# Shaping a minibinder's interface with a DUF6385 protein

The starting design is a 94-residue minibinder that lays helices 1 and 4 against a loop-rich surface of its target, a DUF6385 domain-containing protein from Paenibacillus.

Target sequence: MSERRKQCSKGKEESLPPRCGRNGSTKKRKRQPSCIKPQPAAHKGVFSERKFLNIVTTDEFIALPSQDASTKSVYSYAIVNDGEEPAVVKLEIGPNGIDYATDMEGVVENESMGIVVPSRFLRYTRVAVKSGRPGKPTVLCIYFQAQNMK

Starting design: NEFKRILRLLLKALKDSSGQSRLRRLIRKLYRLVKRGGGDNDEIRRLLERIYRQIQKALEDDDTDEDYQFKLQIAAKIIKHLLKIVEEEEEDDQ

Predicted complex (target, then binder):
């Protein structure tokens, strides 16, 4: 019994199917022993996107929800300034989703678009935005676009 | 002037919710009050405080999706900014 194997609650975690019914028509799952822990590695789509539409700026930086870039081979942010005032945008990257450092900062003028790509890789990435002029908010549409790893 | 523009931006930002959202109705009510030149600073402040409380209640709702929660956090900061403007105008009136 020496157990290095005590972990063998093996049947447990493993008997759990992922979401069966991927095909919808199969009623019976022929499961191989040891429960399928590893899921199929590939998704069909390589492209992924997250949109943050109609984000109004304030006088202080507000960070958008971060993205986990660990599964992305490449990504970019596009920031479309649909309003009449400039915005300040910074790209932040961090290792743990809590601590972030600024990778770059720039201005997106009114009625224009800025593109931001990180110069360095860390697992988590986010954009933070604020008004370029105090008391003069603008509205941004922000697109995170990425290619997934296989 | 900027006050009305900011309220319009908020309404645009929150239109993803249903048009029956209590929050959007309150913001629209404030926008109409300000647009028609009605309402003294006390009326405007009370409506802003009511909107702020409604935002805080919505932020406590775990069923709100992450994107909408983010927009609510922004709206709260904007409402606090507008409250500051109203407070400064009251001080100028002495």
């Amino acid at each position: 019994m020496s157990e290095r194997r005590k972990q063998c609650s093996k049947g447990k975690e493993e008997s759990l199917p992922p979401r069966c019914g991927r095909n919808g028509s199969t009623k019976k799952r022929k499961r191989q022993p040891s429960c399928i822990k590893p899921q199929p590695a590939a998704h069909k789509g390589v492209f992924s996107e997250r949109k943050f539409l109609n984000i109004v700026t304030t006088d202080e930086f507000i960070a958008l929800p971060s993205q986990d870039a660990s599964t992305k081979s490449v990504y970019s942010y596009a920031i479309v300034n649909d309003g009449e005032e400039p915005a300040v945008v910074k790209l932040e990257i961090g290792p743990n989703g809590i601590d972030y450092a600024t990778d770059m900062e720039g201005v997106v003028e009114n009625e224009s678009m800025g593109i931001v790509v990180p110069s360095r890789f860390l697992r988590y990435t986010r954009v933070a935005v604020k008004s370029g002029r105090p008391g003069k908010p603008t509205v941004l549409c922000i697109y995170f676009q990425a290619q997934n790893m296989k | 002037n900027e006050f009305k523009r900011i309220l319009r931006l908020l309404l645009k930002a929150l239109k993803d919710s249903s048009g029956q959202s209590r929050l959007r109705r309150l913001i629209r009510k404030l926008y109409r009050l300000v647009k028609r030149g009605g309402g003294d600073n006390d009326e405007i402040r009370r409506l802003l405080e009511r909107i702020y409380r409604q935002i805080q209640k919505a932020l406590e709702d775990d069923d709100t999706d992450e994107d909408y929660q983010f927009k609510l956090q922004i709206a709260a900061k904007i409402i606090k900014h507008l409250l500051k403007i109203v407070e400064e105008e009251e001080e100028d009136d002495q």

On binder helix 1, R5, I6 and L9 gather around target P137. On helix 4, F70 rests in a largely hydrophobic patch, I74 and I78 lean on target V56, and E66 and D67 form salt bridges with target R50.

Every structure and binding outcome here comes from computation rather than experiment. Each variant is made from the running best, initially the starting design, and compared with it. Swaps always name binder residues.

## Helix 1 and the ends of the interface

The first variant, E2W, replaces a glutamate lying near the like charge of target E85. It ranks far lower. No reliable pose emerges, so contacts cannot explain why removing an apparent repulsion this way fails to help.

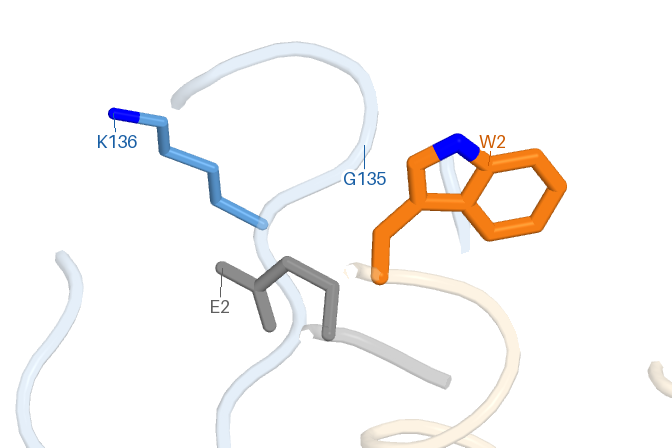
E2W near target G135 and K136, with the old side chain gray, the new one orange and target residues blue. The close-ups each come from a single predicted structure, whose polar contacts are dashed; only those that persist from model to model count as bonds in the text.

A13V enlarges an alanine that only grazes target N54 and V56. Predicted affinity is far lower, and the binder's placement becomes uncertain. Valine's branched side chain may need more room, or may suit the helix less than alanine does.

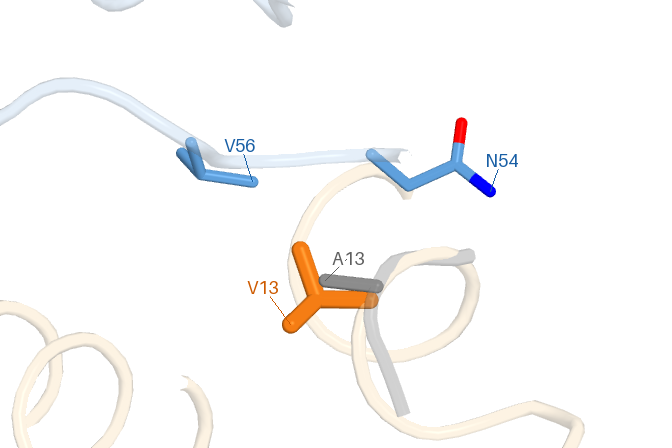
A13V laid onto the earlier design's pose, beside target N54 and V56.

The next variant pairs A13V with E66A, which removes a salt-bridge partner of target R50. It underperforms badly in silico, again without a trustworthy pose. Since A13V alone does the same, the effect of E66A is unknown.

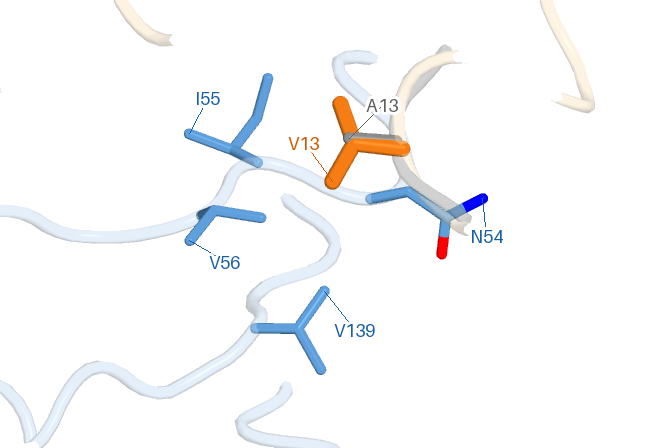
A13V laid onto the earlier design's pose, near target N54, I55, V56 and V139.

## Along helix 4

I74T puts a smaller, polar residue where isoleucine packs against target V56. This variant ranks higher and becomes the running best. T74 keeps that contact and also meets target T58. Threonine offers both a methyl and a hydroxyl group, which may suit this border between hydrophobic and polar surface.

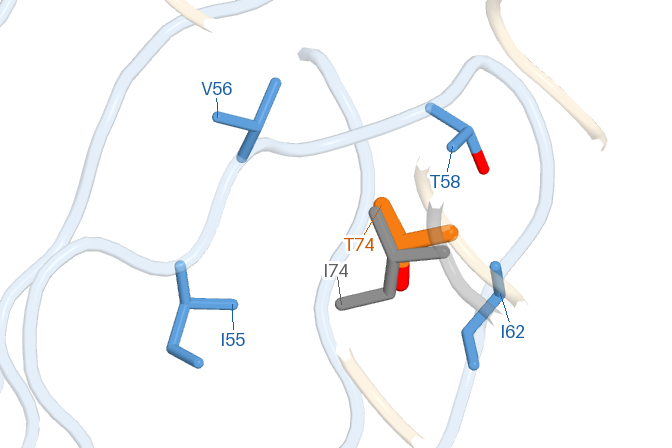
I74T among target I55, V56, T58 and I62.

K77N shortens a lysine that now touches target T58 and I62 and forms a salt bridge with target E60. The ranking is about the same, so K77 stays. Asparagine hydrogen-bonds to target T58, perhaps offsetting the lost salt bridge, though contacts also shift elsewhere.

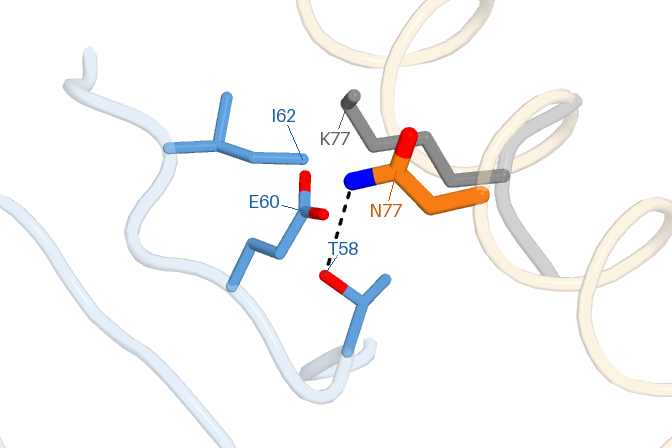
K77N beside target T58, E60 and I62.

D67E lengthens an aspartate that pairs with target R50 and touches F52, while T74I reverts the threonine lying against target V56 and T58. Together they lower predicted affinity. E67 keeps the same partners, whereas I74 trades target T58 for I62. Given the earlier result at position 74, the reversion is the likelier cause.

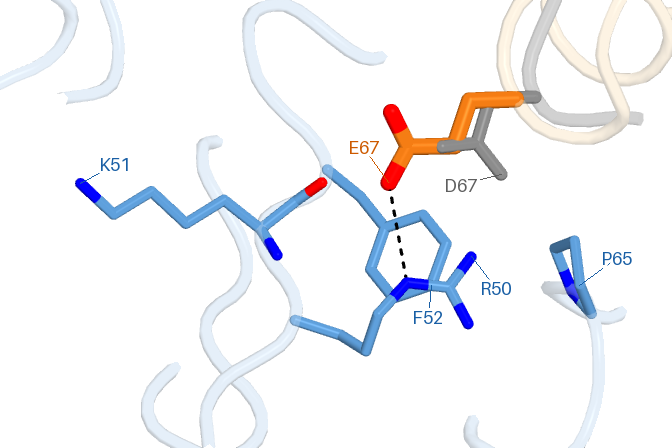
D67E near target R50, K51, F52 and P65.

## The charged residues of helix 1

E2D trims a glutamate that, in the running best, forms a salt bridge with target K136 while remaining near target E85. The variant underperforms in silico. Aspartate keeps the bridge, so the contacts offer no clear explanation, although glutamate's reach may allow better geometry.

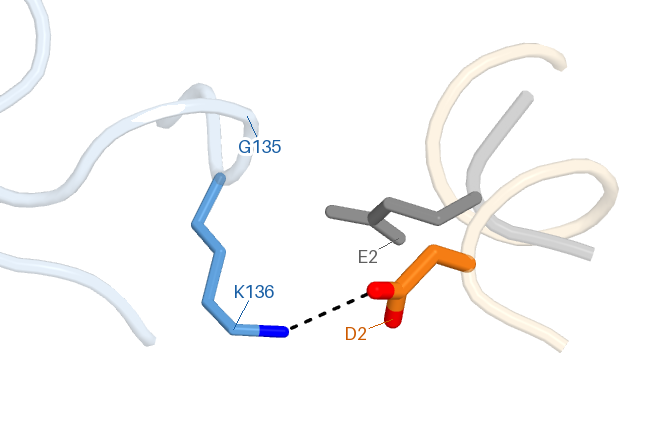
E2D beside target G135 and K136.

K12R exchanges a lysine resting on target N54 for another positive residue. It outperforms the running best in silico and is carried forward. R12 hydrogen-bonds to target N54, touches V139 and forms a salt bridge with D82. Arginine's broad guanidinium group probably engages neighboring polar groups more readily than lysine's amine.

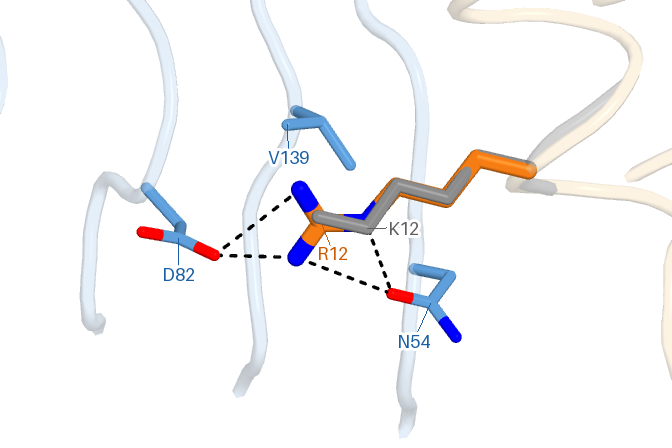
K12R with target N54, D82 and V139.

## The rim of the interface

I78L reshapes a side chain lying on target V56 and T58, and H81E replaces a histidine that just brushes target G135. Predicted affinity is higher, and both swaps join the running best. L78 additionally reaches target P137, while E81 hydrogen-bonds to the backbone of target D59 despite their like charges. Binder Q73 also gains contact with target I62. Better packing, the hydrogen bond or both may be responsible, as neither swap is tested alone.

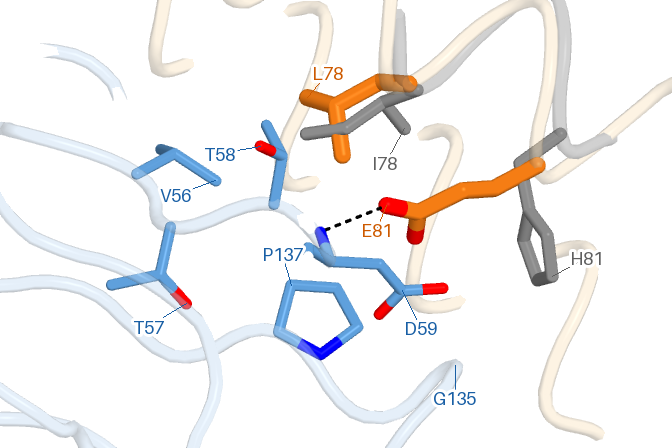
I78L and H81E near target V56, T58, D59, G135 and P137.

Q73R adds a positive charge where glutamine touches target I62. Predicted affinity is essentially unchanged, and Q73 stays. Arginine meets the same residue and apparently finds no partner for its charge.

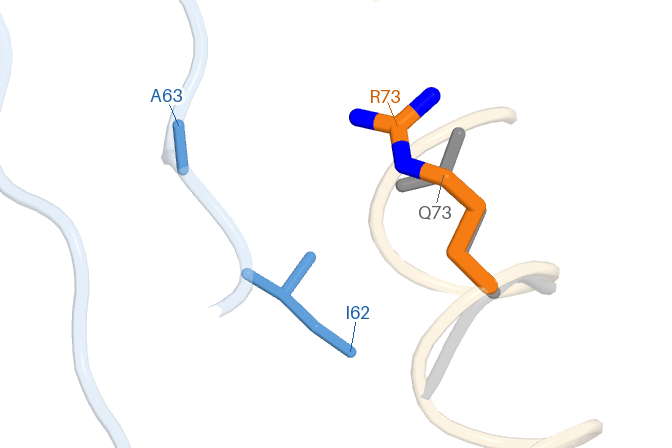
Q73R beside target I62 and A63.

E66F puts an aromatic ring in place of a glutamate that now rests against target P65. The variant ranks far lower. F66 still touches that proline, but binder Q73, K77 and E81 lose packing farther along the helix. The ring may shift how helix 4 sits, and losing negative charge near target R50 could also matter.

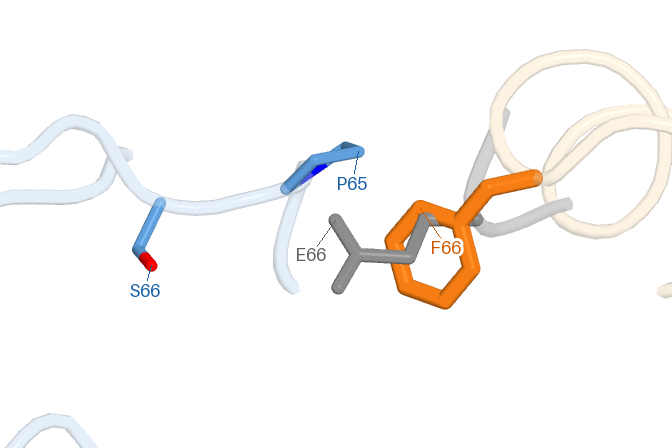
E66F next to target P65 and S66.

E2W is tried on the current running best, where the glutamate pairs with target K136. It underperforms in silico. This time tryptophan settles against target E85, K136 and P137, but the salt bridge is gone, as is binder R5's hydrogen bond to the target backbone. The added packing and new salt bridges elsewhere seem insufficient compensation.

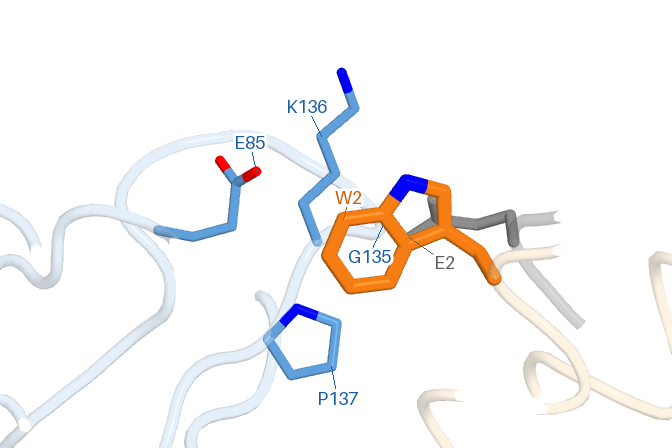
E2W near target E85, K136 and P137, with the old binder laid onto the new pose.

## The hydrophobic center

F70Y adds a hydroxyl to the ring nestled among target I55, I62, A63 and L64. Predicted affinity is lower. Tyrosine occupies the same patch but loses target A63, and its hydroxyl is plausibly costly to bury among nonpolar side chains.

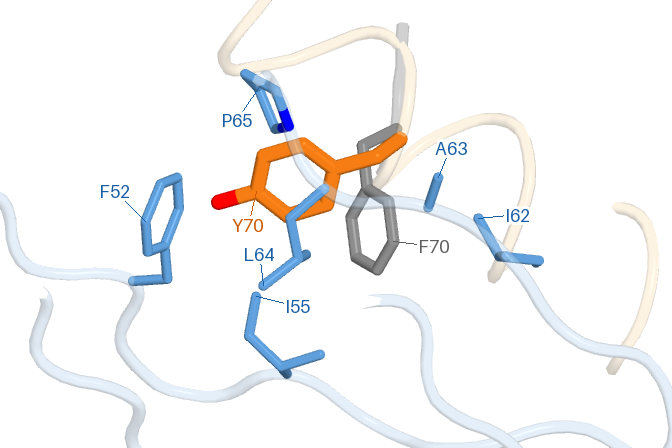
F70Y among target I55, I62, A63 and L64.

Another variant combines F70Y with R12K, reverting the arginine that hydrogen-bonds to target N54 and touches V139. It ranks lower. K12 keeps the packing but loses the hydrogen bond. Y70 retains target A63 here, so that contact alone is unlikely to explain the preference for phenylalanine. Earlier single swaps suggest both changes could contribute.

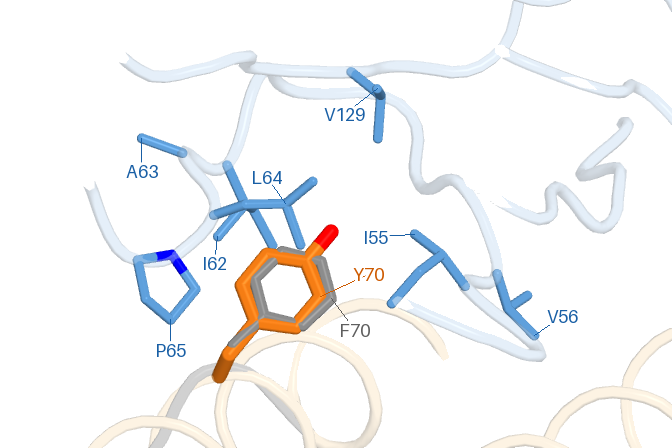
F70Y with target I55, V56, I62, A63, L64 and P65.

F70I removes the ring from that patch, while L78F introduces one where leucine meets target V56, T58 and P137. The pair underperforms in silico. I70 touches only target L64 and P65, whereas F78 keeps leucine's partners. Poorer coverage of the patch is a plausible cause, but binder I6 and A13 also lose contacts, and the swaps cannot be separated.

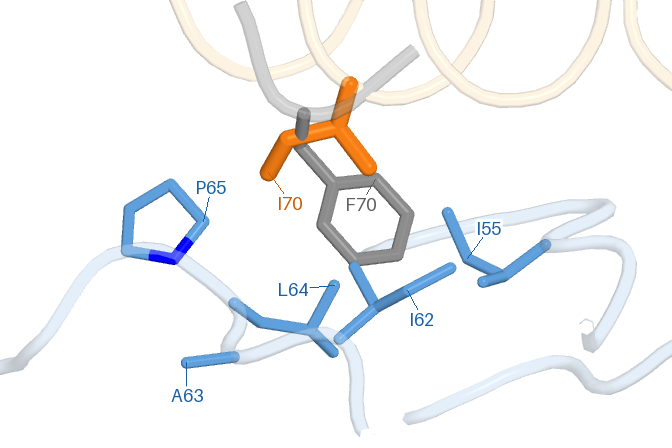
F70I near target I55, I62, A63, L64 and P65.

R5E reverses the charge of an arginine that hydrogen-bonds to the backbone of target P137, and F70M gives the hydrophobic patch a flexible chain in place of its ring. Predicted affinity is far lower. E5 makes no lasting target contact, and M70 reaches only target I55. Both helices probably lose an anchor, though their shares of the decline are unknown.

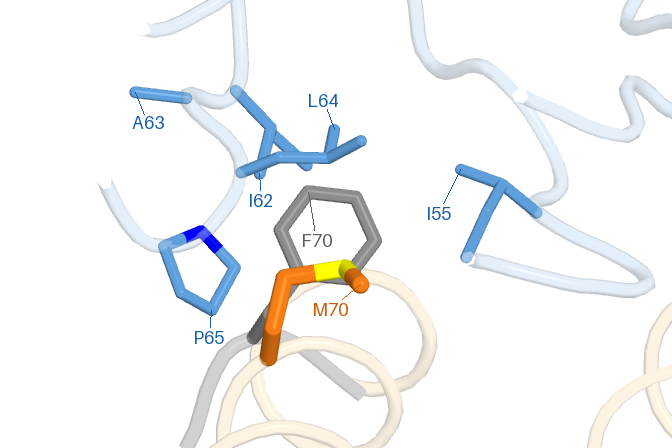
F70M near target I55, I62, A63, L64 and P65.

I6L and L9I change the branching of residues that both touch target P137, with L9 also meeting target V56. This variant ranks far lower and has no dependable pose from which to read contacts. Since hydrophobicity hardly changes, shape probably matters at one or both positions.

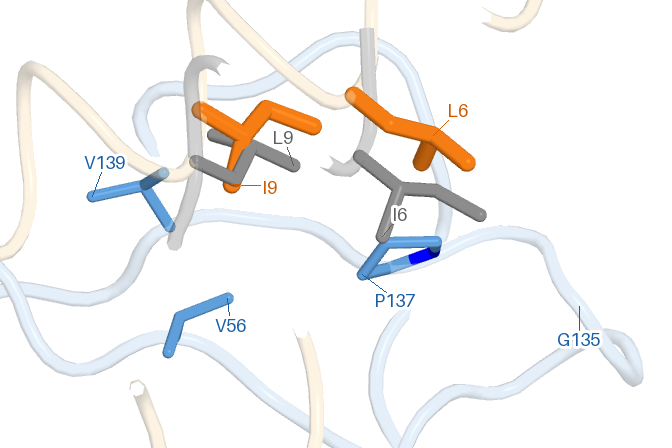
L9I and I6L near target V56, G135, P137 and V139.

## What this surface asks of a binder

The overall best design carries K12R, I74T, I78L and H81E. It ranks far higher than the start, and its interface is predicted with confidence.

Final design: NEFKRILRLLLRALKDSSGQSRLRRLIRKLYRLVKRGGGDNDEIRRLLERIYRQIQKALEDDDTDEDYQFKLQTAAKLIKELLKIVEEEEEDDQ

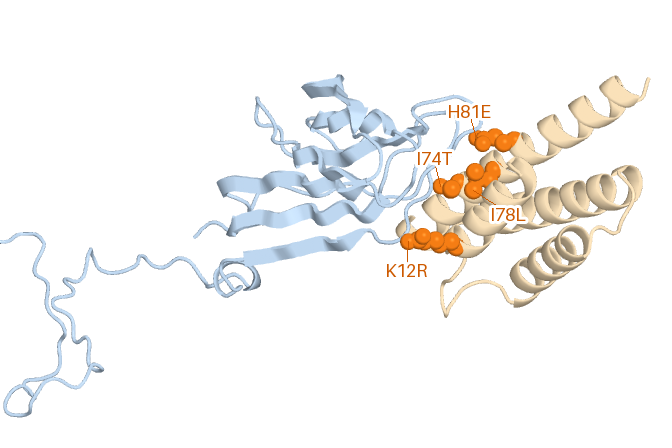
The whole final complex, with the target pale blue, the binder pale orange and side chains that differ from the start as orange spheres.

On binder helix 4, the predictions favor phenylalanine at position 70, covering target I55, I62, A63 and L64, and a small threonine at 74, against target V56 and T58. They favor L78 and E81 as a pair, reaching target P137 and the backbone of D59. Binder D67 supplies the salt bridge to target R50, while positions 73 and 77 tolerate the polar alternatives tried.

On helix 1, they favor glutamate at position 2, facing target K136, and arginine at 12, hydrogen-bonding to target N54. The best design also keeps R5, I6 and L9 around target P137, although these are tested only in combined swaps.

The predictions argue against tryptophan or aspartate at binder position 2, valine at 13, phenylalanine at 66 and tyrosine at 70. Extra aromatic bulk at the rim does not raise predicted affinity in these variants. This target appears to prefer closely fitted hydrophobic side chains, bordered by polar ones long enough to reach a partner.